An exposed hydrophobic patch bordered by lysines and a histidine poses a chemical problem: a binder has to cover the greasy surface without leaving the polar groups beside it cut off from water and unpaired. Here that site belongs to an archaeal dihydrofolate reductase, and the binder is a helical miniprotein of 63 residues.

Target sequence: MKELVIIVAAAENGVIGQGGKIPWHFKEDFQRFKQMTLGYPCIMGRKTYESLPSSSRPLPGRENIVLTRSPDFNEAGVVIKSSLEDAIRYCKGLAFIIGGQRVYEEGMKFADRIELTRVKGEYEGDTFFPKIDESVWELVSTDDREKFSFMTYVRRKHDAP

Starting binder: MTIPEILAKLLTLANNEEKKEFVKFFEEKFLTLMYAEDSMSPEQKQAFDDLYKIYEKWKEELQ

Predicted starting complex, target first:
Amino acid sequence: MKELVIIVAAAENGVIGQGGKIPWHFKEDFQRFKQMTLGYPCIMGRKTYESLPSSSRPLPGRENIVLTRSPDFNEAGVVIKSSLEDAIRYCKGLAFIIGGQRVYEEGMKFADRIELTRVKGEYEGDTFFPKIDESVWELVSTDDREKFSFMTYVRRKHDAP
Amino acid sequence: MTIPEILAKLLTLANNEEKKEFVKFFEEKFLTLMYAEDSMSPEQKQAFDDLYKIYEKWKEELQ
Repeated sequence: MKELVIIVAAAENGVIGQGGKIPWHFKEDFQRFKQMTLGYPCIMGRKTYESLPSSSRPLPGRENIVLTRSPDFNEAGVVIKSSLEDAIRYCKGLAFIIGGQRVYEEGMKFADRIELTRVKGEYEGDTFFPKIDESVWELVSTDDREKFSFMTYVRRKHDAP
Repeated sequence: MTIPEILAKLLTLANNEEKKEFVKFFEEKFLTLMYAEDSMSPEQKQAFDDLYKIYEKWKEELQ
């Protein structure tokens, strides 16, 4: 069965980035990101792709799917899709949405699960993860650490009345 | 004395301006280093771990 997962690190005030950069530097968060995504498709916006270090672009060991409608984006070794729906249709199994803000906002409509690193504290930033509506999303796991928590949300099932 | 031990001793001599410069540089290289970790020798991995501990200490100290 196909599963679409949002993976994200966000501060308590929703910040995910500032000036195209991540404001925190946690090895455990990166290691979790790598462990979960390795071997699976990763769907991302163009800005997120371009924020990757040049030596690790495309992300090694993962199919990189870049969402852009720009004809001037030309990158070897990636799959280019013009919409999230086309990227989802392209993926046959488990796939991850890895950012940025617009792709997360669109992905909230389709994703089955959110793997959230909630970074403790508030940060100044210019990009945000949308508020998680707990009437739609159920928190099913929390793994609390000193500076952040790993949290898993699953989309609540709706039976048509 | 290993290379990481020598580096750690030199960094304990750092003044606050030097600490700020290291923290900034480390943050700029963080993702590159994390992606390179699989290619590191055991000695390189240990050095990266030691530098990360120094980064954490100094980041906290400078707040």

All structures and binding effects described here are predicted by computation, and none is measured. Each round makes swaps in the binder and is judged against the reference, the best design so far.

Q: Binder E27 rests against target H25, while binder T32 only grazes target P53 and S55. What does E27S/T32V do?

A: Predicted affinity is lower. V32 now packs against target P53, but S27 hardly reaches H25. The lost contact may outweigh the gain, though the two swaps cannot be judged separately.

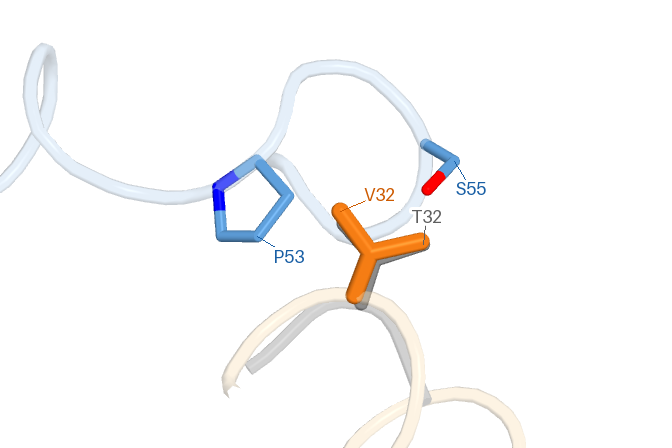
T32V beside target P53 and S55, with the old side chain gray, the new one orange and target residues blue. Only one of the repeated predictions is pictured each time, with dashes for its possible hydrogen bonds; the text counts only contacts that most of the models share.

Q: L31, in the binder's second helix, lies against target F30. How does L31I fare?

A: Computed binding goes up, and this design becomes the reference. I31 touches both F30 and P53 of the target. Binder F30 gains contact with target F30, binder M34 adds a backbone hydrogen bond to target K34, and binder Y35 trades target P53 for K34. Branching closer to the backbone probably seats the helix more snugly.

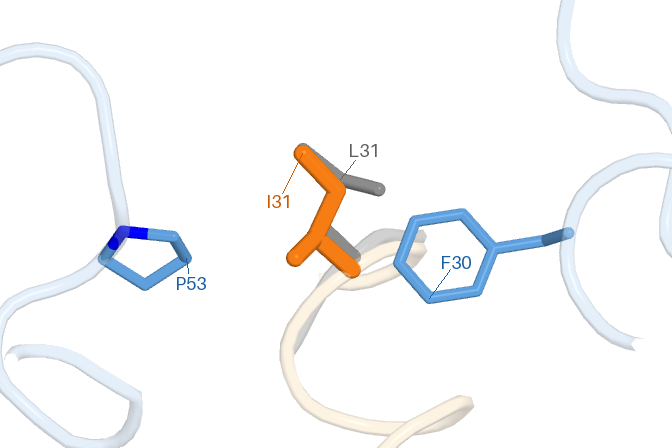
L31I with target F30 and P53.

Q: Binder E27 touches target H25, M34 lies across target K27, F30 and Q31, and D38 forms a salt bridge with target K34. What follows from E27A/M34R/D38H?

A: Predicted affinity is far lower, and the binder cannot be placed reliably. Adding a positive charge and removing a negative one near two target lysines is a plausible cause, although E27A may contribute.

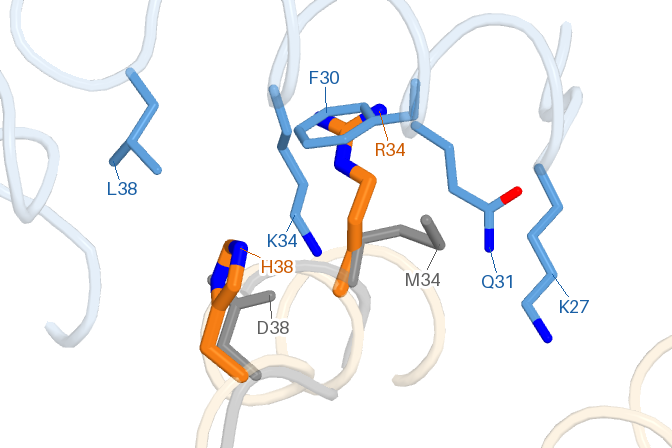
M34R/D38H laid onto the reference pose, with target K27, F30, Q31, K34 and L38.

Q: Binder F30 contacts target H25, F26, K27 and F30. Binder Y35 covers target F30, K34, S56, L59 and P60, and binder F48 meets target K27. What about F30A/Y35A/F48M?

A: Computed binding goes down sharply, with no dependable docking arrangement. Two alanines presumably leave gaps where broad rings cover the target in the reference.

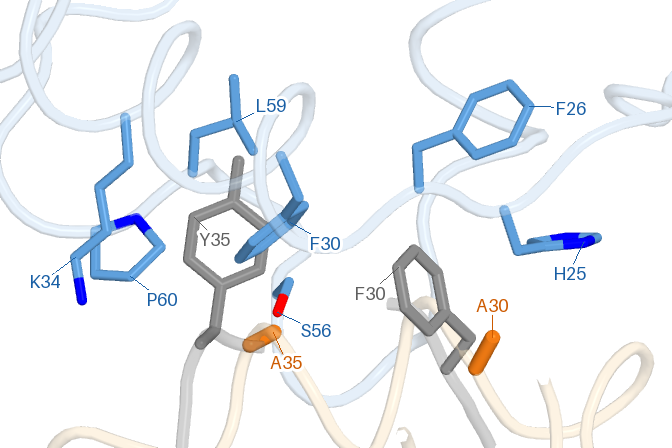
F30A/Y35A among target H25, F26, F30, K34, S56, L59 and P60.

Q: Binder E27 and Y55 both touch target H25, Y55 also through a hydrogen bond, while binder D49 pairs with target K27. What does E27F/D49L/Y55K bring?

A: The combination is computed to be strongly unfavorable, and the binding mode becomes uncertain. It probably disturbs both the surroundings of the histidine and the charge pairing at K27.

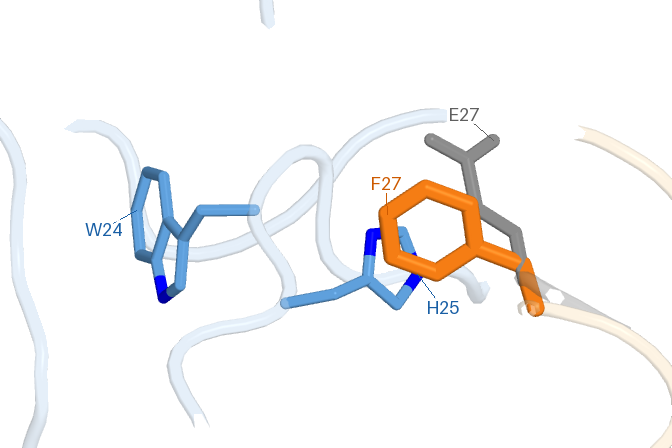
E27F laid onto the reference pose, near target W24 and H25.

Q: In the binder's third helix, Y55 offers target H25 a ring and a hydrogen bond. What happens with Y55S alone?

A: Predicted affinity is much lower. S55 makes no lasting target contact, and the contacts that binder F30, M34 and Y35 gained with L31I disappear. A new salt bridge from binder E56 to target K147 does not compensate. Serine keeps a hydroxyl but apparently lacks the necessary reach and surface.

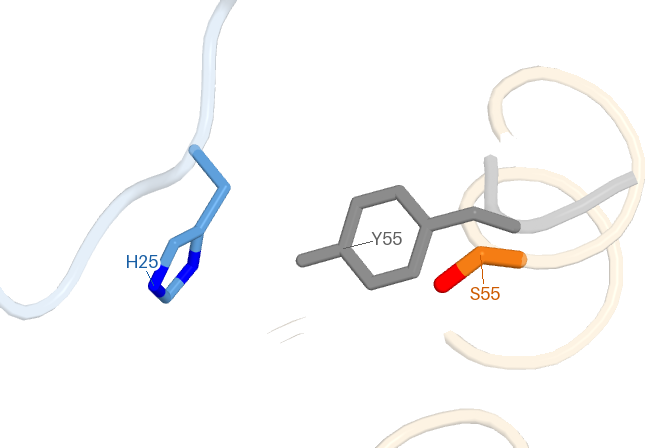
Y55S beside target H25.

Q: Binder Y35 covers the patch around target F30. Binder E37 pairs with target K27 and K34 and hydrogen bonds to Q31. Binder Y52 bonds to the backbone of target H25 and K27 and leans on F26 and K27. How does Y35F/E37R/Y52I compare?

A: Computed binding goes down steeply. F35 keeps the same partners, but R37 puts positive charge near target K27, and I52 loses the hydrogen bonds and the F26 contact. Binder F30 and F48 also slip off K27. These changes cast more suspicion on E37R and Y52I than on Y35F.

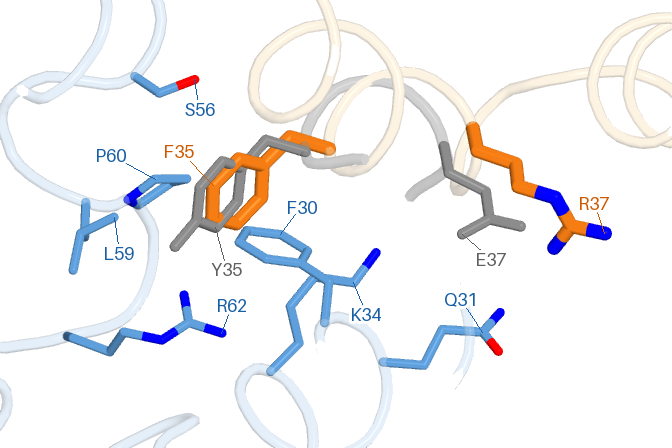
Y35F/E37R with target F30, Q31, K34, S56, L59, P60 and R62.

Q: The only target partner of binder E27 is H25. What is the effect of E27L by itself?

A: This swap is computed to be highly unfavorable, leaving no trustworthy pose. The packing against H25 does not explain so large an effect. The position may need polarity or negative charge, which leucine lacks despite its similar size.

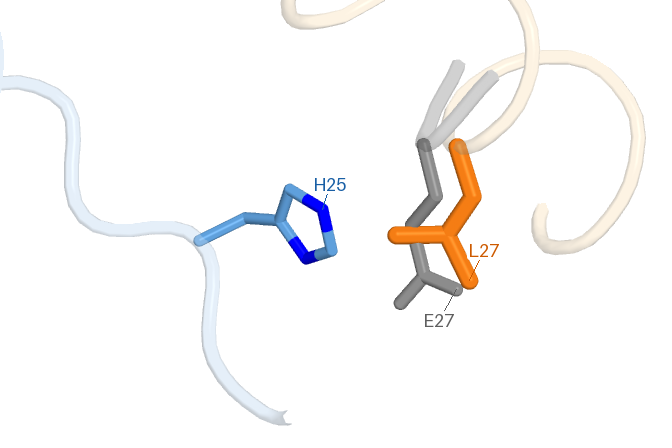
E27L beside target H25.

Q: Along the second helix, binder E27, F30 and M34 together touch target H25, F26, K27, F30, Q31 and K34. Where does E27T/F30W/M34I lead?

A: Predicted affinity is far lower, and no convincing complex emerges. A larger ring or a branched replacement for flexible methionine may fit poorly, but losing E27 could also account for the result.

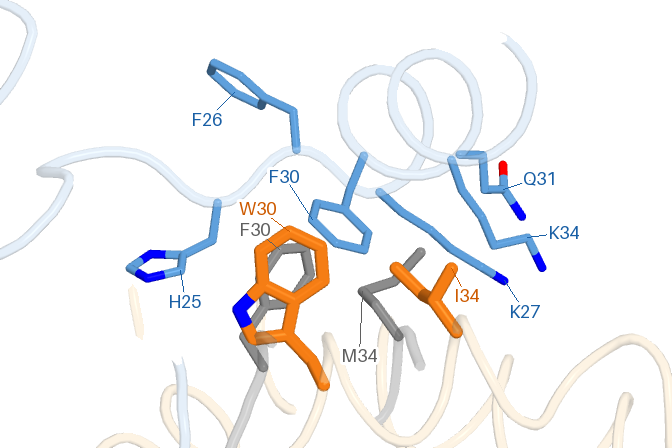
F30W/M34I with target H25, F26, K27, F30, Q31 and K34.

Q: Binder L11, in the first helix, and A14, in a loop, have no regular contact with the target. What does L11K/A14D do?

A: Computed binding goes up, so both swaps join L31I in the reference. Neither new residue holds a target contact, which leaves the gain unexplained by the interface. An effect on the binder's own fold is possible.

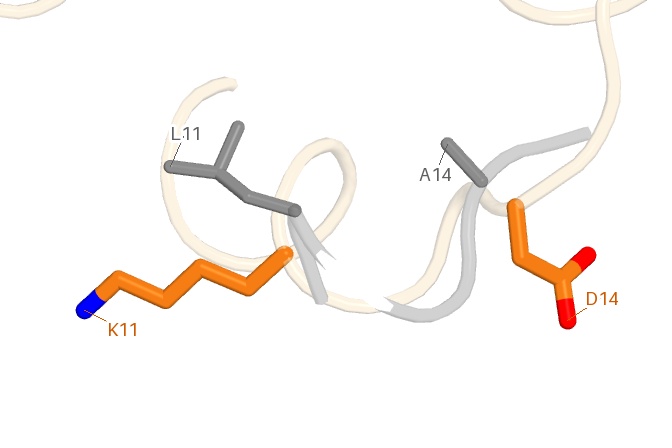
L11K/A14D, with no target residue near enough to draw.

Q: Binder Y35 still sits on target F30, K34, S56, L59 and P60, and binder Y55 on target H25. How does Y35R/Y55L turn out?

A: The pair is computed to be very unfavorable, and the binder's position is unresolved. Arginine likely suits a hydrophobic patch beside a lysine poorly, and leucine may fail to replace the ring against H25.

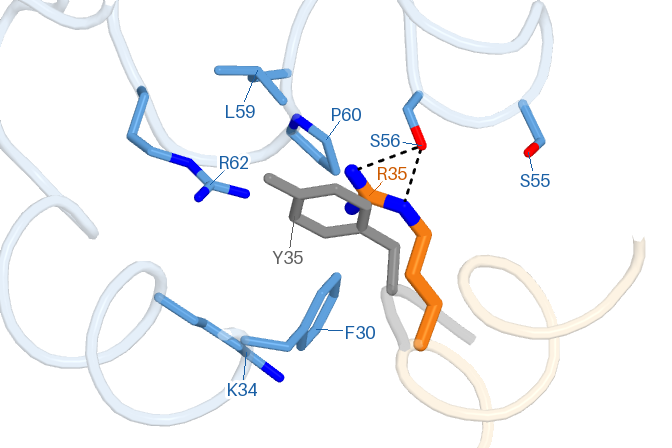
Y35R with target F30, K34, S55, S56, L59, P60 and R62.

Q: Binder E37 links target K27, Q31 and K34. What happens when E37R is made alone?

A: Predicted affinity is much lower. R37 sits close to the like charge of K27, binder M34 and Y35 lose their contacts with K34, and binder F48 leaves K27. Repulsion in place of the salt bridges is the likely reason, and could suffice to explain the earlier Y35F/E37R/Y52I result.

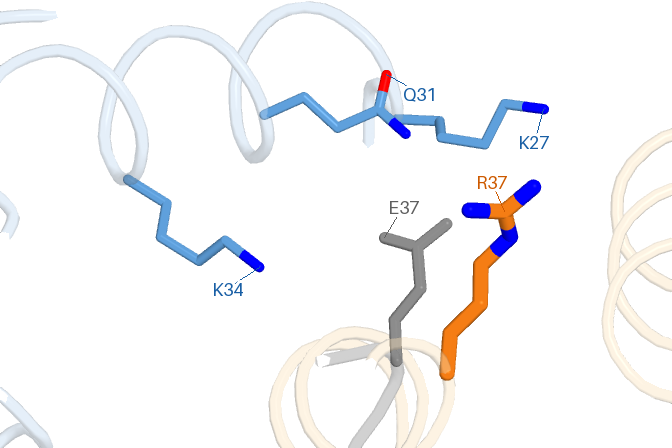
E37R with target K27, Q31 and K34.

Q: Binder K20 has no persistent target partner, and binder E60 just brushes target K147. What comes of K20R/E60D?

A: Computed binding is essentially unchanged, and the reference stays. R20 still lacks a partner, while D60 forms a salt bridge with K147. Such a peripheral pair may earn little because water competes for both charges.

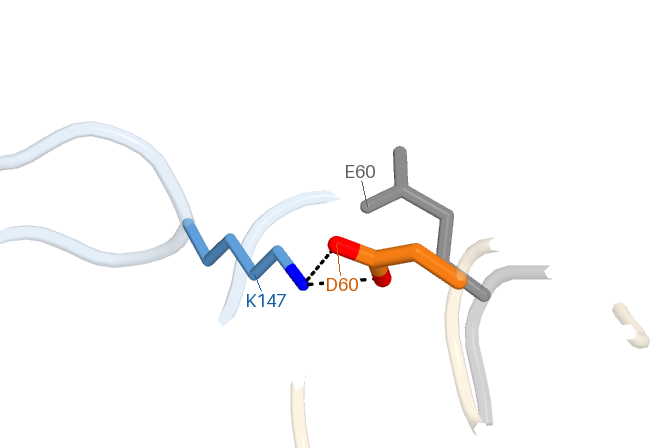
E60D beside target K147.

Q: Binder E27 meets target H25, binder E37 engages target K27, Q31 and K34, and binder E60 skims target K147. What results from E27Q/E37W/E60Y?

A: Computed binding goes down by a wide margin. Q27 still touches H25, but W37 merely leans on K27, without the salt bridges or hydrogen bond, and Y60 has no lasting partner. Binder M34 loses its bond to target K34, and binder Y52 leaves target F26. Lost charge pairing at position 37 is a likely contributor, though three acidic residues vanish together.

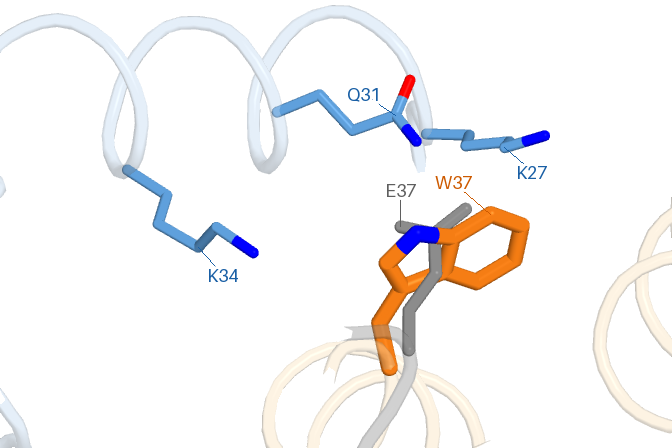
E37W with target K27, Q31 and K34.

Q: Q44, in the binder's third helix, makes no sustained target contact. What does Q44E do?

A: Predicted affinity is about the same, and the swap is not kept. E44 finds no partner either, suggesting that extra negative charge needs suitable placement to matter.

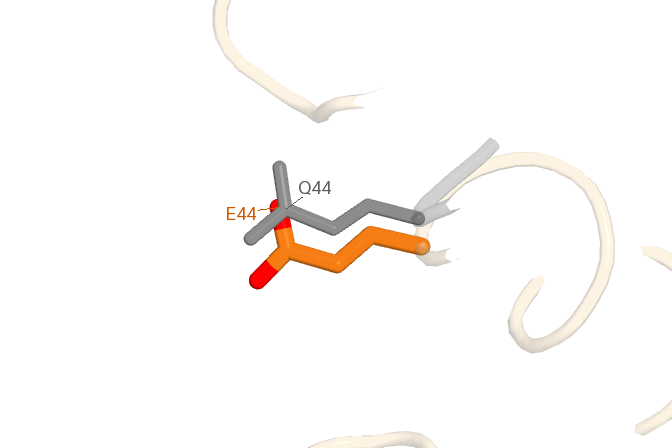
Q44E, with no target residue near enough to draw.

Q: Binder L10 and K20 lie outside the interface, while binder Y35 spans target F30, K34, S56, L59 and P60. How does L10I/K20R/Y35F fare?

A: The set is computed to be favorable and becomes the reference. F35 retains those partners, and I10 and R20 make no stable target contact. Shedding a hydroxyl on a largely hydrophobic patch may help, but the contacts show no gain and no swap is isolated.

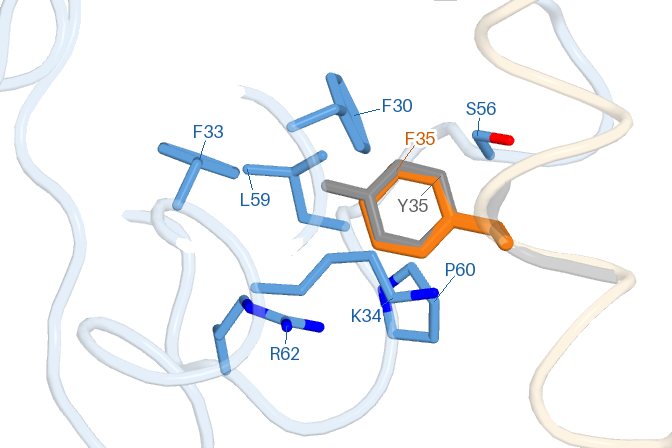
Y35F with target F30, F33, K34, S56, L59, P60 and R62.

This last reference, carrying L10I/L11K/A14D/K20R/L31I/Y35F, is the best design overall. Its predicted affinity is far higher than the starting binder's, and its interface is modelled with confidence.

Final binder: MTIPEILAKIKTLDNNEEKREFVKFFEEKFITLMFAEDSMSPEQKQAFDDLYKIYEKWKEELQ

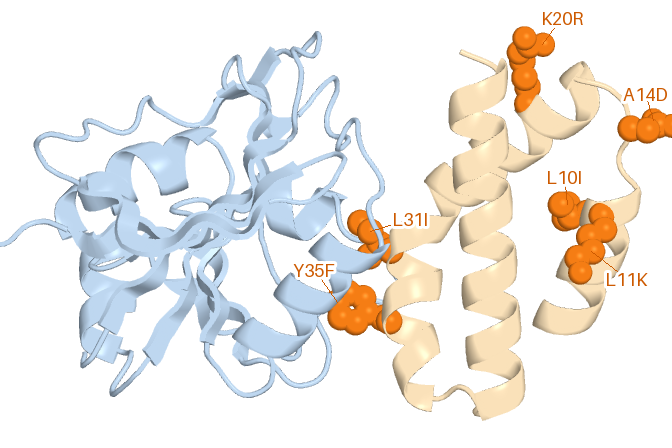
The whole final complex, with the target pale blue, the binder pale orange and the side chains that differ from the start as orange spheres.

For this target, the predictions favor a hydrophobic center on the binder's second helix: phenylalanine at 30, isoleucine at 31, methionine at 34 and an aromatic ring at 35, all gathered around target F30. Beside it they favor acidic side chains facing target K27 and K34, most clearly binder E37, with D38 and D49 also pairing there. Around target H25 they favor keeping binder E27 and Y55, while binder Y52 bonds to the target backbone and binder F48 lies against K27. The changes to avoid, by the same predictions, are positive charge near those lysines, replacement of glutamate 27, and small or nonaromatic side chains in place of the interface rings.